The target is guanylate kinase from a candidate division TA06 bacterium.

Target sequence: MAKRTKLAELAKKEVKVAFPIVVTAPSGTGKTSICRAVAKELKDVNYSVSVTTRSPRKGEKNGKDYIFVDEKRFRQLAAAGELVEWAVVYGSHYGTPKKMLEENLGKGRCVILALDHNGGESIKKNYSGTVLVYLLPPSMTELRRRLSGRDTDPSSSVQMRLRSARKELLHAKKYDYLVVNKKLSDTVGTLKAIIAAESHRRERYGQIEFQ

Starting binder: MDVLEAYYFAEEAEEAFGEDPEFREHVRRHGSDPESYRRYFEEHADDPNARALLRFLEELERESARR

A model of the two together, with the target as the first chain:
Amino acid sequence: MAKRTKLAELAKKEVKVAFPIVVTAPSGTGKTSICRAVAKELKDVNYSVSVTTRSPRKGEKNGKDYIFVDEKRFRQLAAAGELVEWAVVYGSHYGTPKKMLEENLGKGRCVILALDHNGGESIKKNYSGTVLVYLLPPSMTELRRRLSGRDTDPSSSVQMRLRSARKELLHAKKYDYLVVNKKLSDTVGTLKAIIAAESHRRERYGQIEFQ
Amino acid sequence: MDVLEAYYFAEEAEEAFGEDPEFREHVRRHGSDPESYRRYFEEHADDPNARALLRFLEELERESARR
């Protein structure tokens, strides 16, 4: 009784260090939907809402889907060091707010982020406890057809696709987990299992000082 | 060869040859693993796409051996 009570009390007093979870996937895999579903189902995991310069689409709400800003404001945030990472995607800027990320981590809440490999590398560089998950569709062939339509794309030559595949492999090999996204509910379950296991890594427990 | 390398190789093979009836029959009879694909591409080395895929497989195997 006493030994179990003492150990349990130490475990309760040690706040586990929260960490970022980055989900990277080829375009069209649905990584944003998966990240949001994980955050909805886990109380201690928040979704990272990105800052963007693109205009809101119909039904999107500021502060929920994105933090919508103009280019001047975005540059101010980047110059002030208020973005952990940022990139230009199809002519629009996207960035990760540093304050929100660190506030959640400081409160013991993990943050799940849907980012490309450059963003994932930046998060890992700034937060060493980051978990990197690479998400793959069940078929890249079907994903490519869906994104480009059904026509014969001249830029889809075997040589060009192999060049892209080599680059993807180079980046994906640096990731901690590989997850094939067949069914949304299964993928969400797998990510929840990864987060639960990672939360119990020995290094997430701080050192205990005896008085 | 790790599973991610095998995945990309198989997907690029299917993209290049997936609609070819001879390729479909080969895969049906011999499977969709990298060795089955290698045999097919070696037998069809007059096709520039088959040669490109063979070269890609060889690169993946060299990278795997260096690890």

All structures and outcomes here are computed predictions, and none has been tested in the laboratory.

Round 1 tries Tyr7Trp/Leu53Val, and the calculation disfavors it. In the starting binder, Tyr7 of helix 1 rests against target Leu136 and Met140 and hydrogen bonds to the backbone of Pro137, while Leu53 of helix 4 only grazes target Leu162. The variant cannot be placed reliably. Tryptophan is bulkier and lacks the hydroxyl, but either mutation could be responsible.

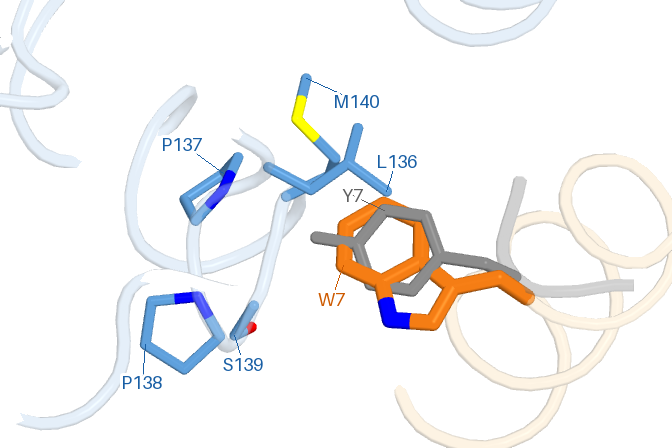
Tyr7Trp beside target Leu136, Pro137 and Met140, with the old side chain gray, the new one orange and the target's residues blue. Throughout, dashed lines are the polar contacts of just the one model drawn; a bond that most other predictions lack is treated as absent in the text.

In round 2, Leu4Pro/Glu12Phe gives a poorer predicted binder. Binder Leu4 sits among target Leu136, Leu169, Ala172 and Leu178, and Glu12 forms salt bridges with target Arg144 and Arg161. No dependable binding mode emerges. Proline offers less hydrophobic surface and may distort helix 1, while phenylalanine cannot form salt bridges.

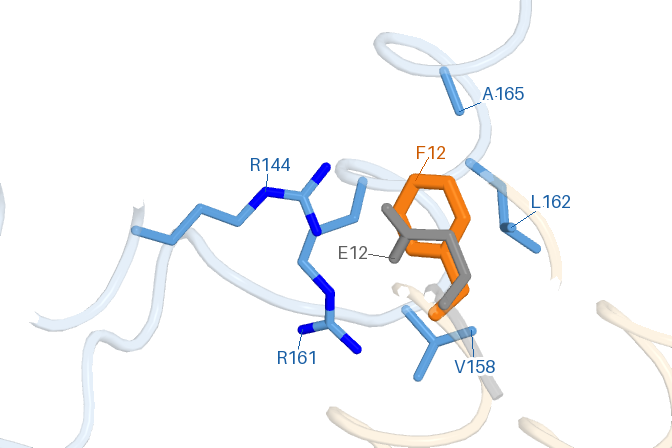
Glu12Phe, overlaid on the earlier design's pose, near target Arg144, Arg161 and Leu162.

Leu60Phe, in round 3, is less likely to bind, by the model. Binder Leu60, in helix 4, only brushes target Leu169, and the variant's placement is uncertain. So marginal a contact does not explain the result.

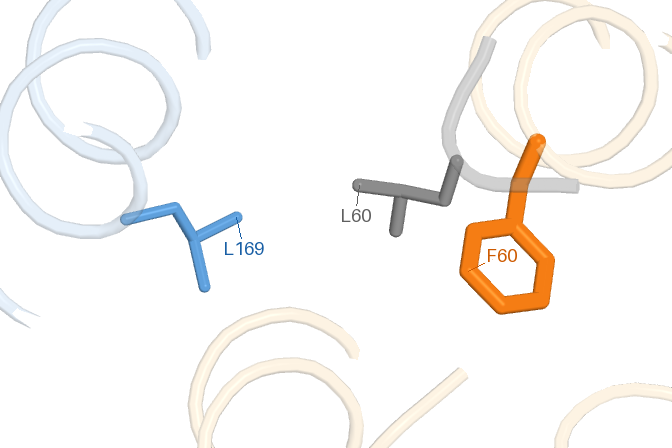
Leu60Phe, overlaid on the earlier design's pose, beside target Leu169.

Round 4 brings Ala10Met, which is favored by the calculation and becomes the current lead. Neither side chain at this helix 1 position touches the target consistently. Elsewhere, binder Phe56 gains target Ala165, and binder Tyr8 leaves target Leu136. The benefit may be indirect, perhaps through the way the binder's helices settle.

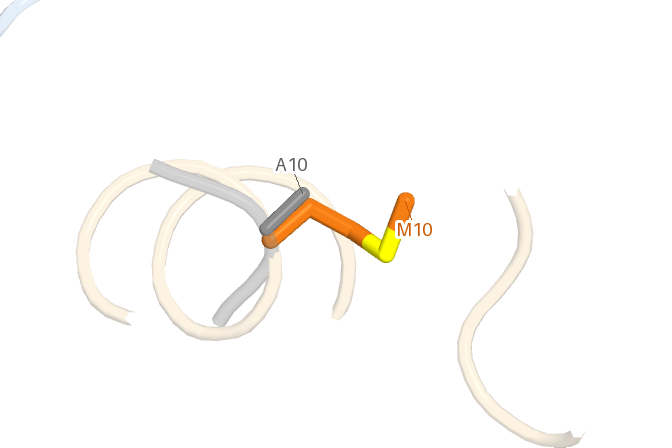
Ala10Met, with no target residue near enough to be drawn.

With Asp2Trp in round 5, the design is expected to be a weaker binder than the current lead. Asp2, in the binder's opening loop, hardly reaches target Lys173, whereas tryptophan lies against Leu169, Lys173 and Leu178. However, binder Leu4 loses target Ala172 and Leu178, and Glu5 stops packing against Lys173. The ring seems to compete with its neighbors for the same surface.

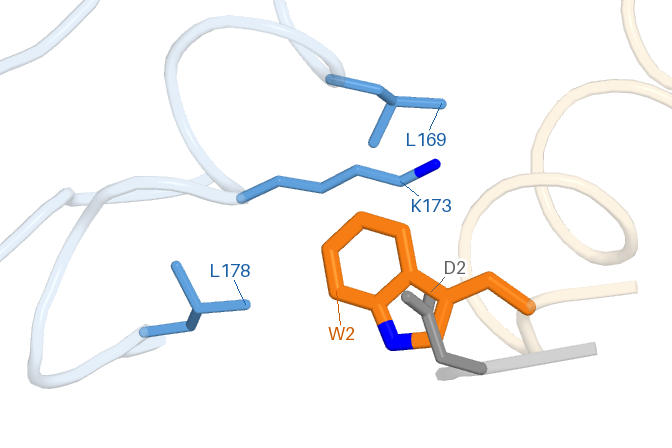
Asp2Trp with target Leu169, Lys173 and Leu178.

Round 6, Glu12Leu/Ala52Glu, leaves predicted binding about the same, and the current lead stays. Binder Leu12 gives up the salt bridges to target Arg144 and Arg161 but packs against Arg161 and Leu162, and binder Glu15 now pairs with Arg161. Position 52, in helix 4, remains peripheral. An acid at position 12 thus appears dispensable, plausibly because an arginine's carbon chain also offers nonpolar surface.

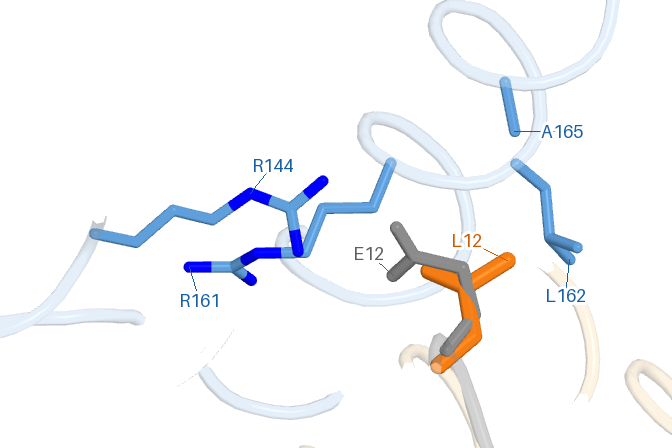
Glu12Leu with target Arg144, Arg161 and Leu162.

Tyr7Asp/Tyr8Lys, in round 7, is strongly disfavored by the calculation. Binder Tyr7 covers target Leu136 and Met140, and Tyr8 lies against target Ala165, Glu168 and Leu169. The model finds no convincing arrangement for the variant. Replacing both rings with charges probably removes much of the packing on this largely nonpolar surface.

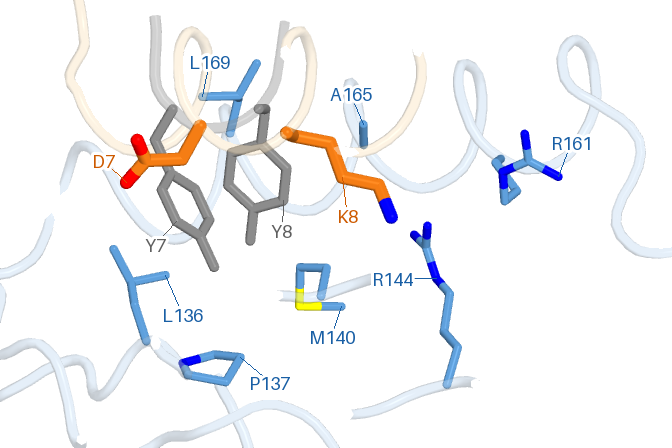
Tyr7Asp/Tyr8Lys, overlaid on the earlier design's pose, near target Leu136, Met140, Ala165 and Leu169.

In round 8, Glu5Arg/Leu53Ile is predicted to bind more weakly. Binder Glu5 packs against target Leu169 and forms a salt bridge with Lys173, while binder Leu53 now leans on target Leu162. The variant has no trustworthy placement. Arginine may be repelled by Lys173, and beta-branched isoleucine may suit helix 4 less well, but the effects cannot be separated.

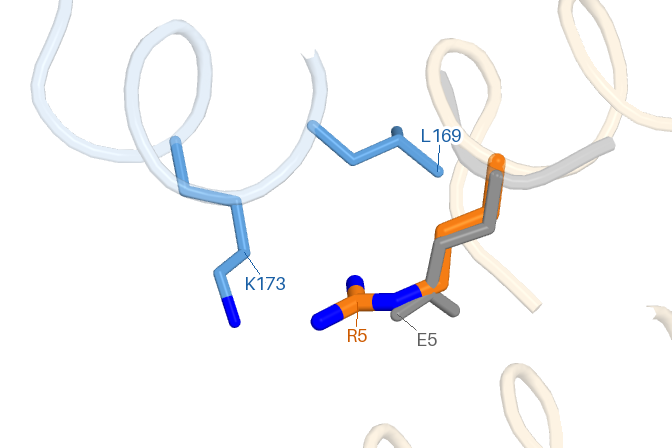
Glu5Arg beside target Leu169 and Lys173.

Round 9 tests Glu12Val/Glu15Arg, which is a far better predicted binder and becomes the current lead. Binder Val12 exchanges the glutamate's salt bridges for packing against target Arg161 and Leu162. Further along helix 1, Glu15 had hydrogen bonded to target Thr141; Arg15 instead lies along Leu147 and Arg161 and forms a salt bridge with Asp151, despite Arg161's like charge. The whole binder shifts: its Leu4 gains target Tyr134, its Tyr7 trades the backbone hydrogen bond for packing on target Pro26 and Pro137, and its Glu5 leaves target Lys173. A better overall fit may be the reason, and the credit belongs to the pair.

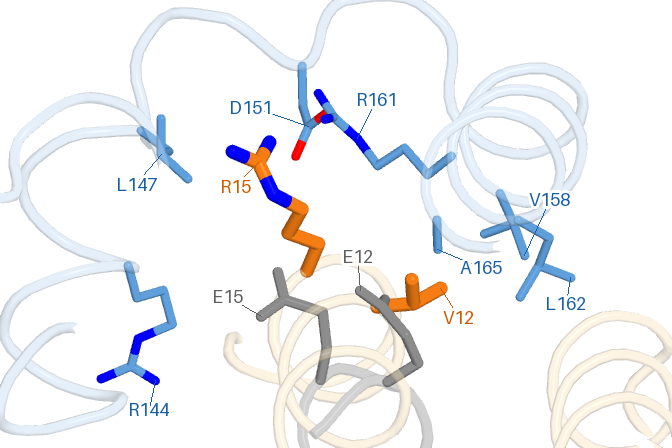
Glu12Val/Glu15Arg with target Leu147, Asp151, Arg161 and Leu162.

Asp46Glu, in round 10, makes little difference to the prediction and is not kept. Neither acid in this binder loop makes lasting contact with the target. The salt bridge from binder Glu5 to target Lys173 returns without evident benefit.

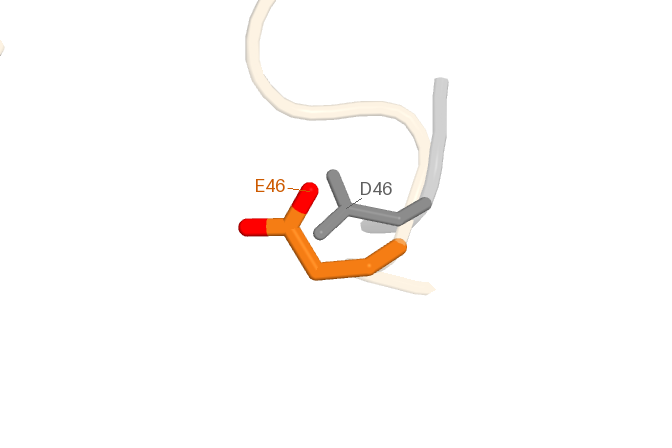
Asp46Glu, with no target residue within drawing range.

In round 11, Glu5Val/Glu11Tyr is expected to be a much weaker binder. Binder Val5 still touches target Leu169, and Tyr11 extends the glutamate's contact with target Leu143 to Leu147. Meanwhile binder Leu4 loses target Leu169, and binder Glu14 loses target Met140. The mutations may unsettle helix 1, though the contacts do not show which is responsible.

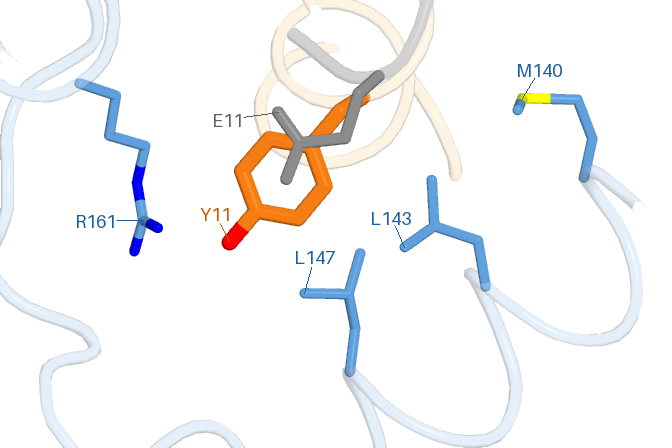
Glu11Tyr near target Met140, Leu143 and Leu147.

Round 12 tries Glu11Gln/Leu60Ala, and the design is much less likely to bind, by the model. Binder Gln11 reaches target Leu147 as well as Leu143, Ala60 loses the leucine's faint contact with target Leu169, and binder Tyr7 comes off target Pro26. These modest changes hardly explain so large a drop. Leu60 might support the binder's own fold, but it is not isolated here.

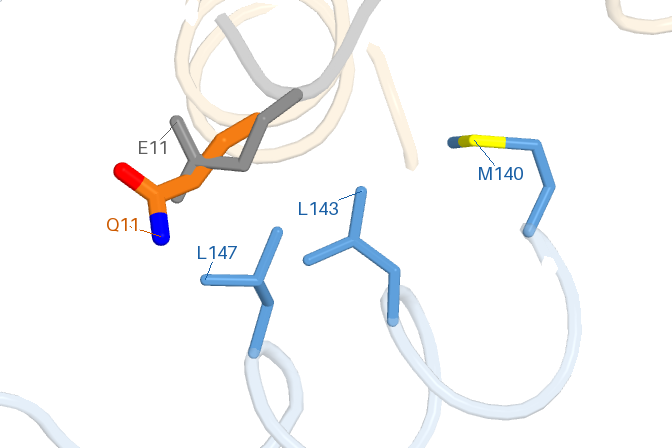
Glu11Gln near target Met140, Leu143 and Leu147.

Glu14Lys, in round 13, is predicted to bind far more weakly. Binder Glu14, in helix 1, packs against target Met140 and Arg144 and forms a salt bridge with the arginine. Lysine holds no steady contact, and binder Glu11 and Arg15 lose target Leu143 and Leu147, respectively. This single mutation suggests that reversing the charge beside Arg144 loosens the whole stretch.

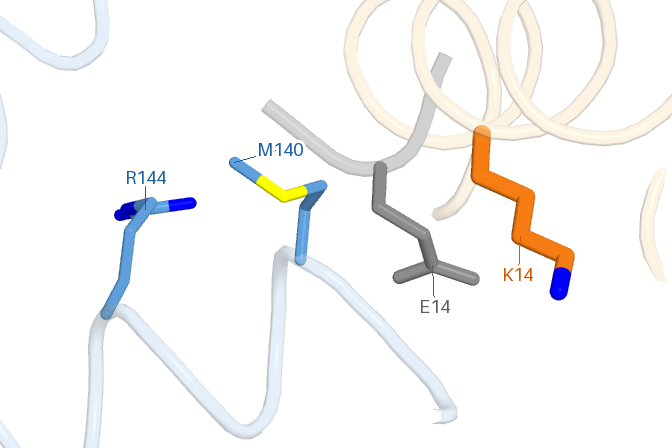
Glu14Lys beside target Met140 and Arg144.

In round 14, the calculation disfavors Tyr7Phe/Phe56Glu. Without the hydroxyl, binder Phe7 keeps target Leu136, Pro137 and Leu143 but loses Pro26. In helix 4, Phe56 had covered target Leu162, Ala165 and Arg166; glutamate retains Leu162 and forms a salt bridge with Arg166. Binder Leu4 also loses target Tyr134 and Leu169. The added charge pairing apparently fails to repay the lost packing.

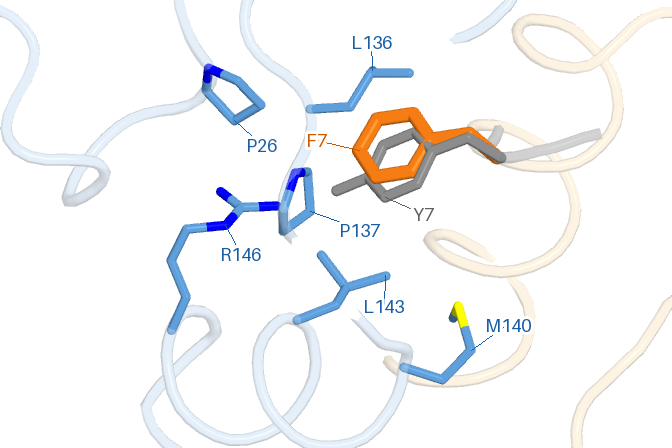
Tyr7Phe with target Pro26, Leu136, Pro137 and Leu143.

Round 15, Arg24Ile/Phe56Tyr, yields a much poorer predicted binder. Binder Arg24, in helix 2, sits near the like charge of target Arg144, so removing it might seem helpful, yet the variant cannot be positioned with confidence. A hydroxyl at position 56 may fit badly by target Leu162 and Ala165, or isoleucine may disturb helix 2.

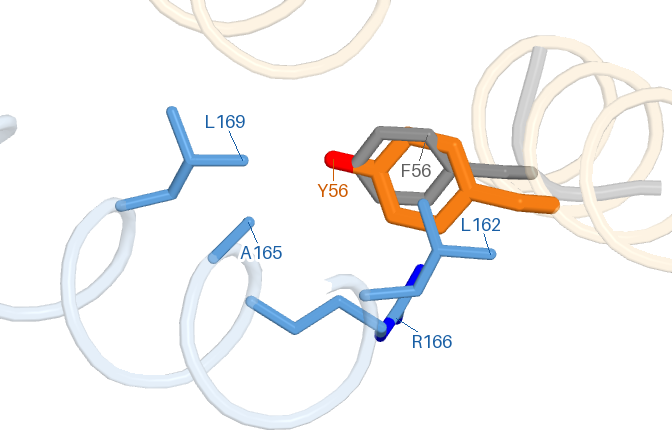
Phe56Tyr, shown with target Leu162, Ala165, Arg166 and Leu169.

With Glu11Asn in round 16, predicted binding is essentially unchanged, and the current lead stands. Binder Asn11 touches target Leu143 just as glutamate does. The charge therefore seems optional, and its loss alone is unlikely to explain rounds 11 and 12.

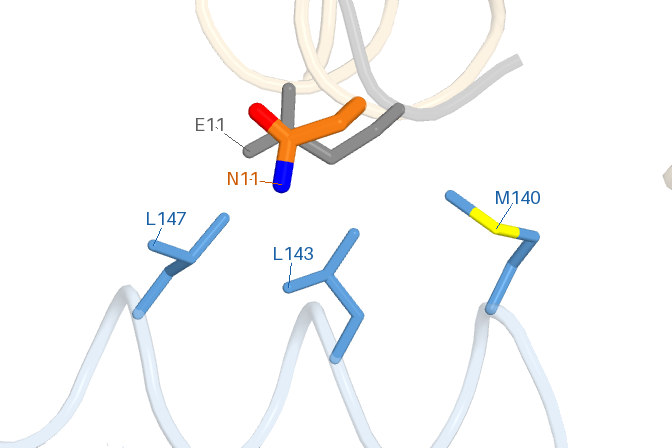
Glu11Asn near target Met140, Leu143 and Leu147.

In round 17, Tyr8Phe/Ala16Thr is predicted to bind more tightly and becomes the current lead. Binder Phe8 replaces a hydrogen bond to target Tyr134 with packing against it, while keeping Ala165, Glu168 and Leu169. In helix 1, Ala16 only skimmed target Val158; threonine packs against it and hydrogen bonds to Arg161. Its methyl and hydroxyl seem well matched to that mixed surface, though either mutation may supply the gain.

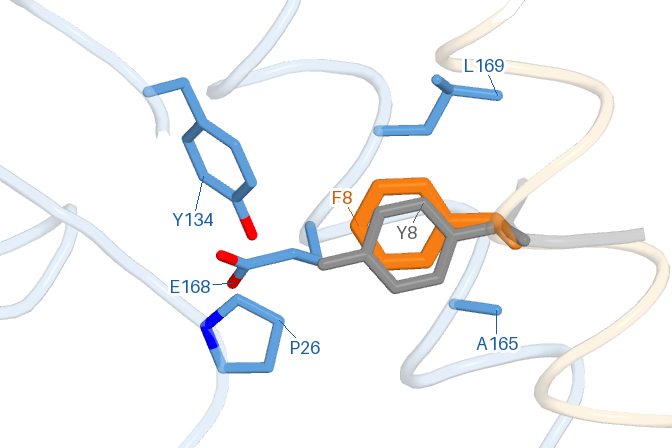
Tyr8Phe with target Tyr134, Ala165, Glu168 and Leu169.

This design is the best overall. It carries Tyr8Phe/Ala10Met/Glu12Val/Glu15Arg/Ala16Thr and is a far better predicted binder than the start, with a confidently modelled interface.

Final binder: MDVLEAYFFMEVAERTFGEDPEFREHVRRHGSDPESYRRYFEEHADDPNARALLRFLEELERESARR

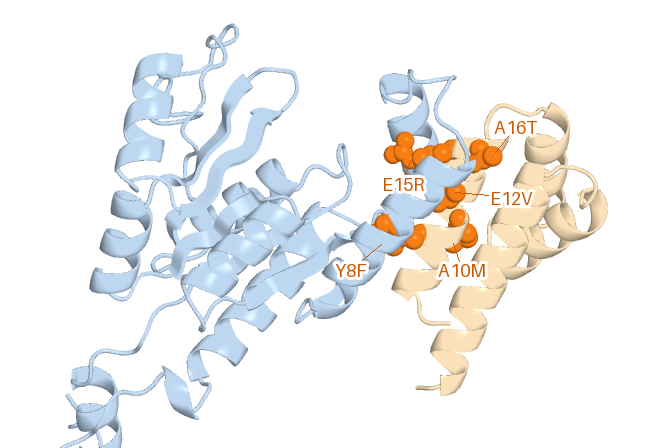
The whole final complex, with the target pale blue, the binder pale orange and side chains that differ from the start as orange spheres.

For this target, the predictions favor an interface carried by binder helix 1 with a nonpolar center. Leucine at 4 covers target Leu136, Leu169 and Leu178, tyrosine at 7 meets Pro26 and Pro137, and phenylalanine at 8 meets Tyr134 and Ala165. Methionine at 10 ends up against target Met140, and a compact aliphatic residue at 12 suits Arg161 and Leu162. From helix 4, phenylalanine at 56 adds packing on target Leu162 and Arg166.

Around that center, the model favors acids facing the target's positive charges, most clearly binder Glu14 at Arg144, with Glu5 at Lys173 and Glu59 at Arg166 also present. Binder Arg15 supplies a long chain beside target Leu147, threonine suits position 16, and position 11 accepts glutamate or asparagine. The predictions argue against lysine at 14 and bulky aromatics at 2 or 60. Less certainly, because these come from paired mutations, they also discourage proline at 4, arginine at 5, charges at 7 and 8, and replacing Phe56.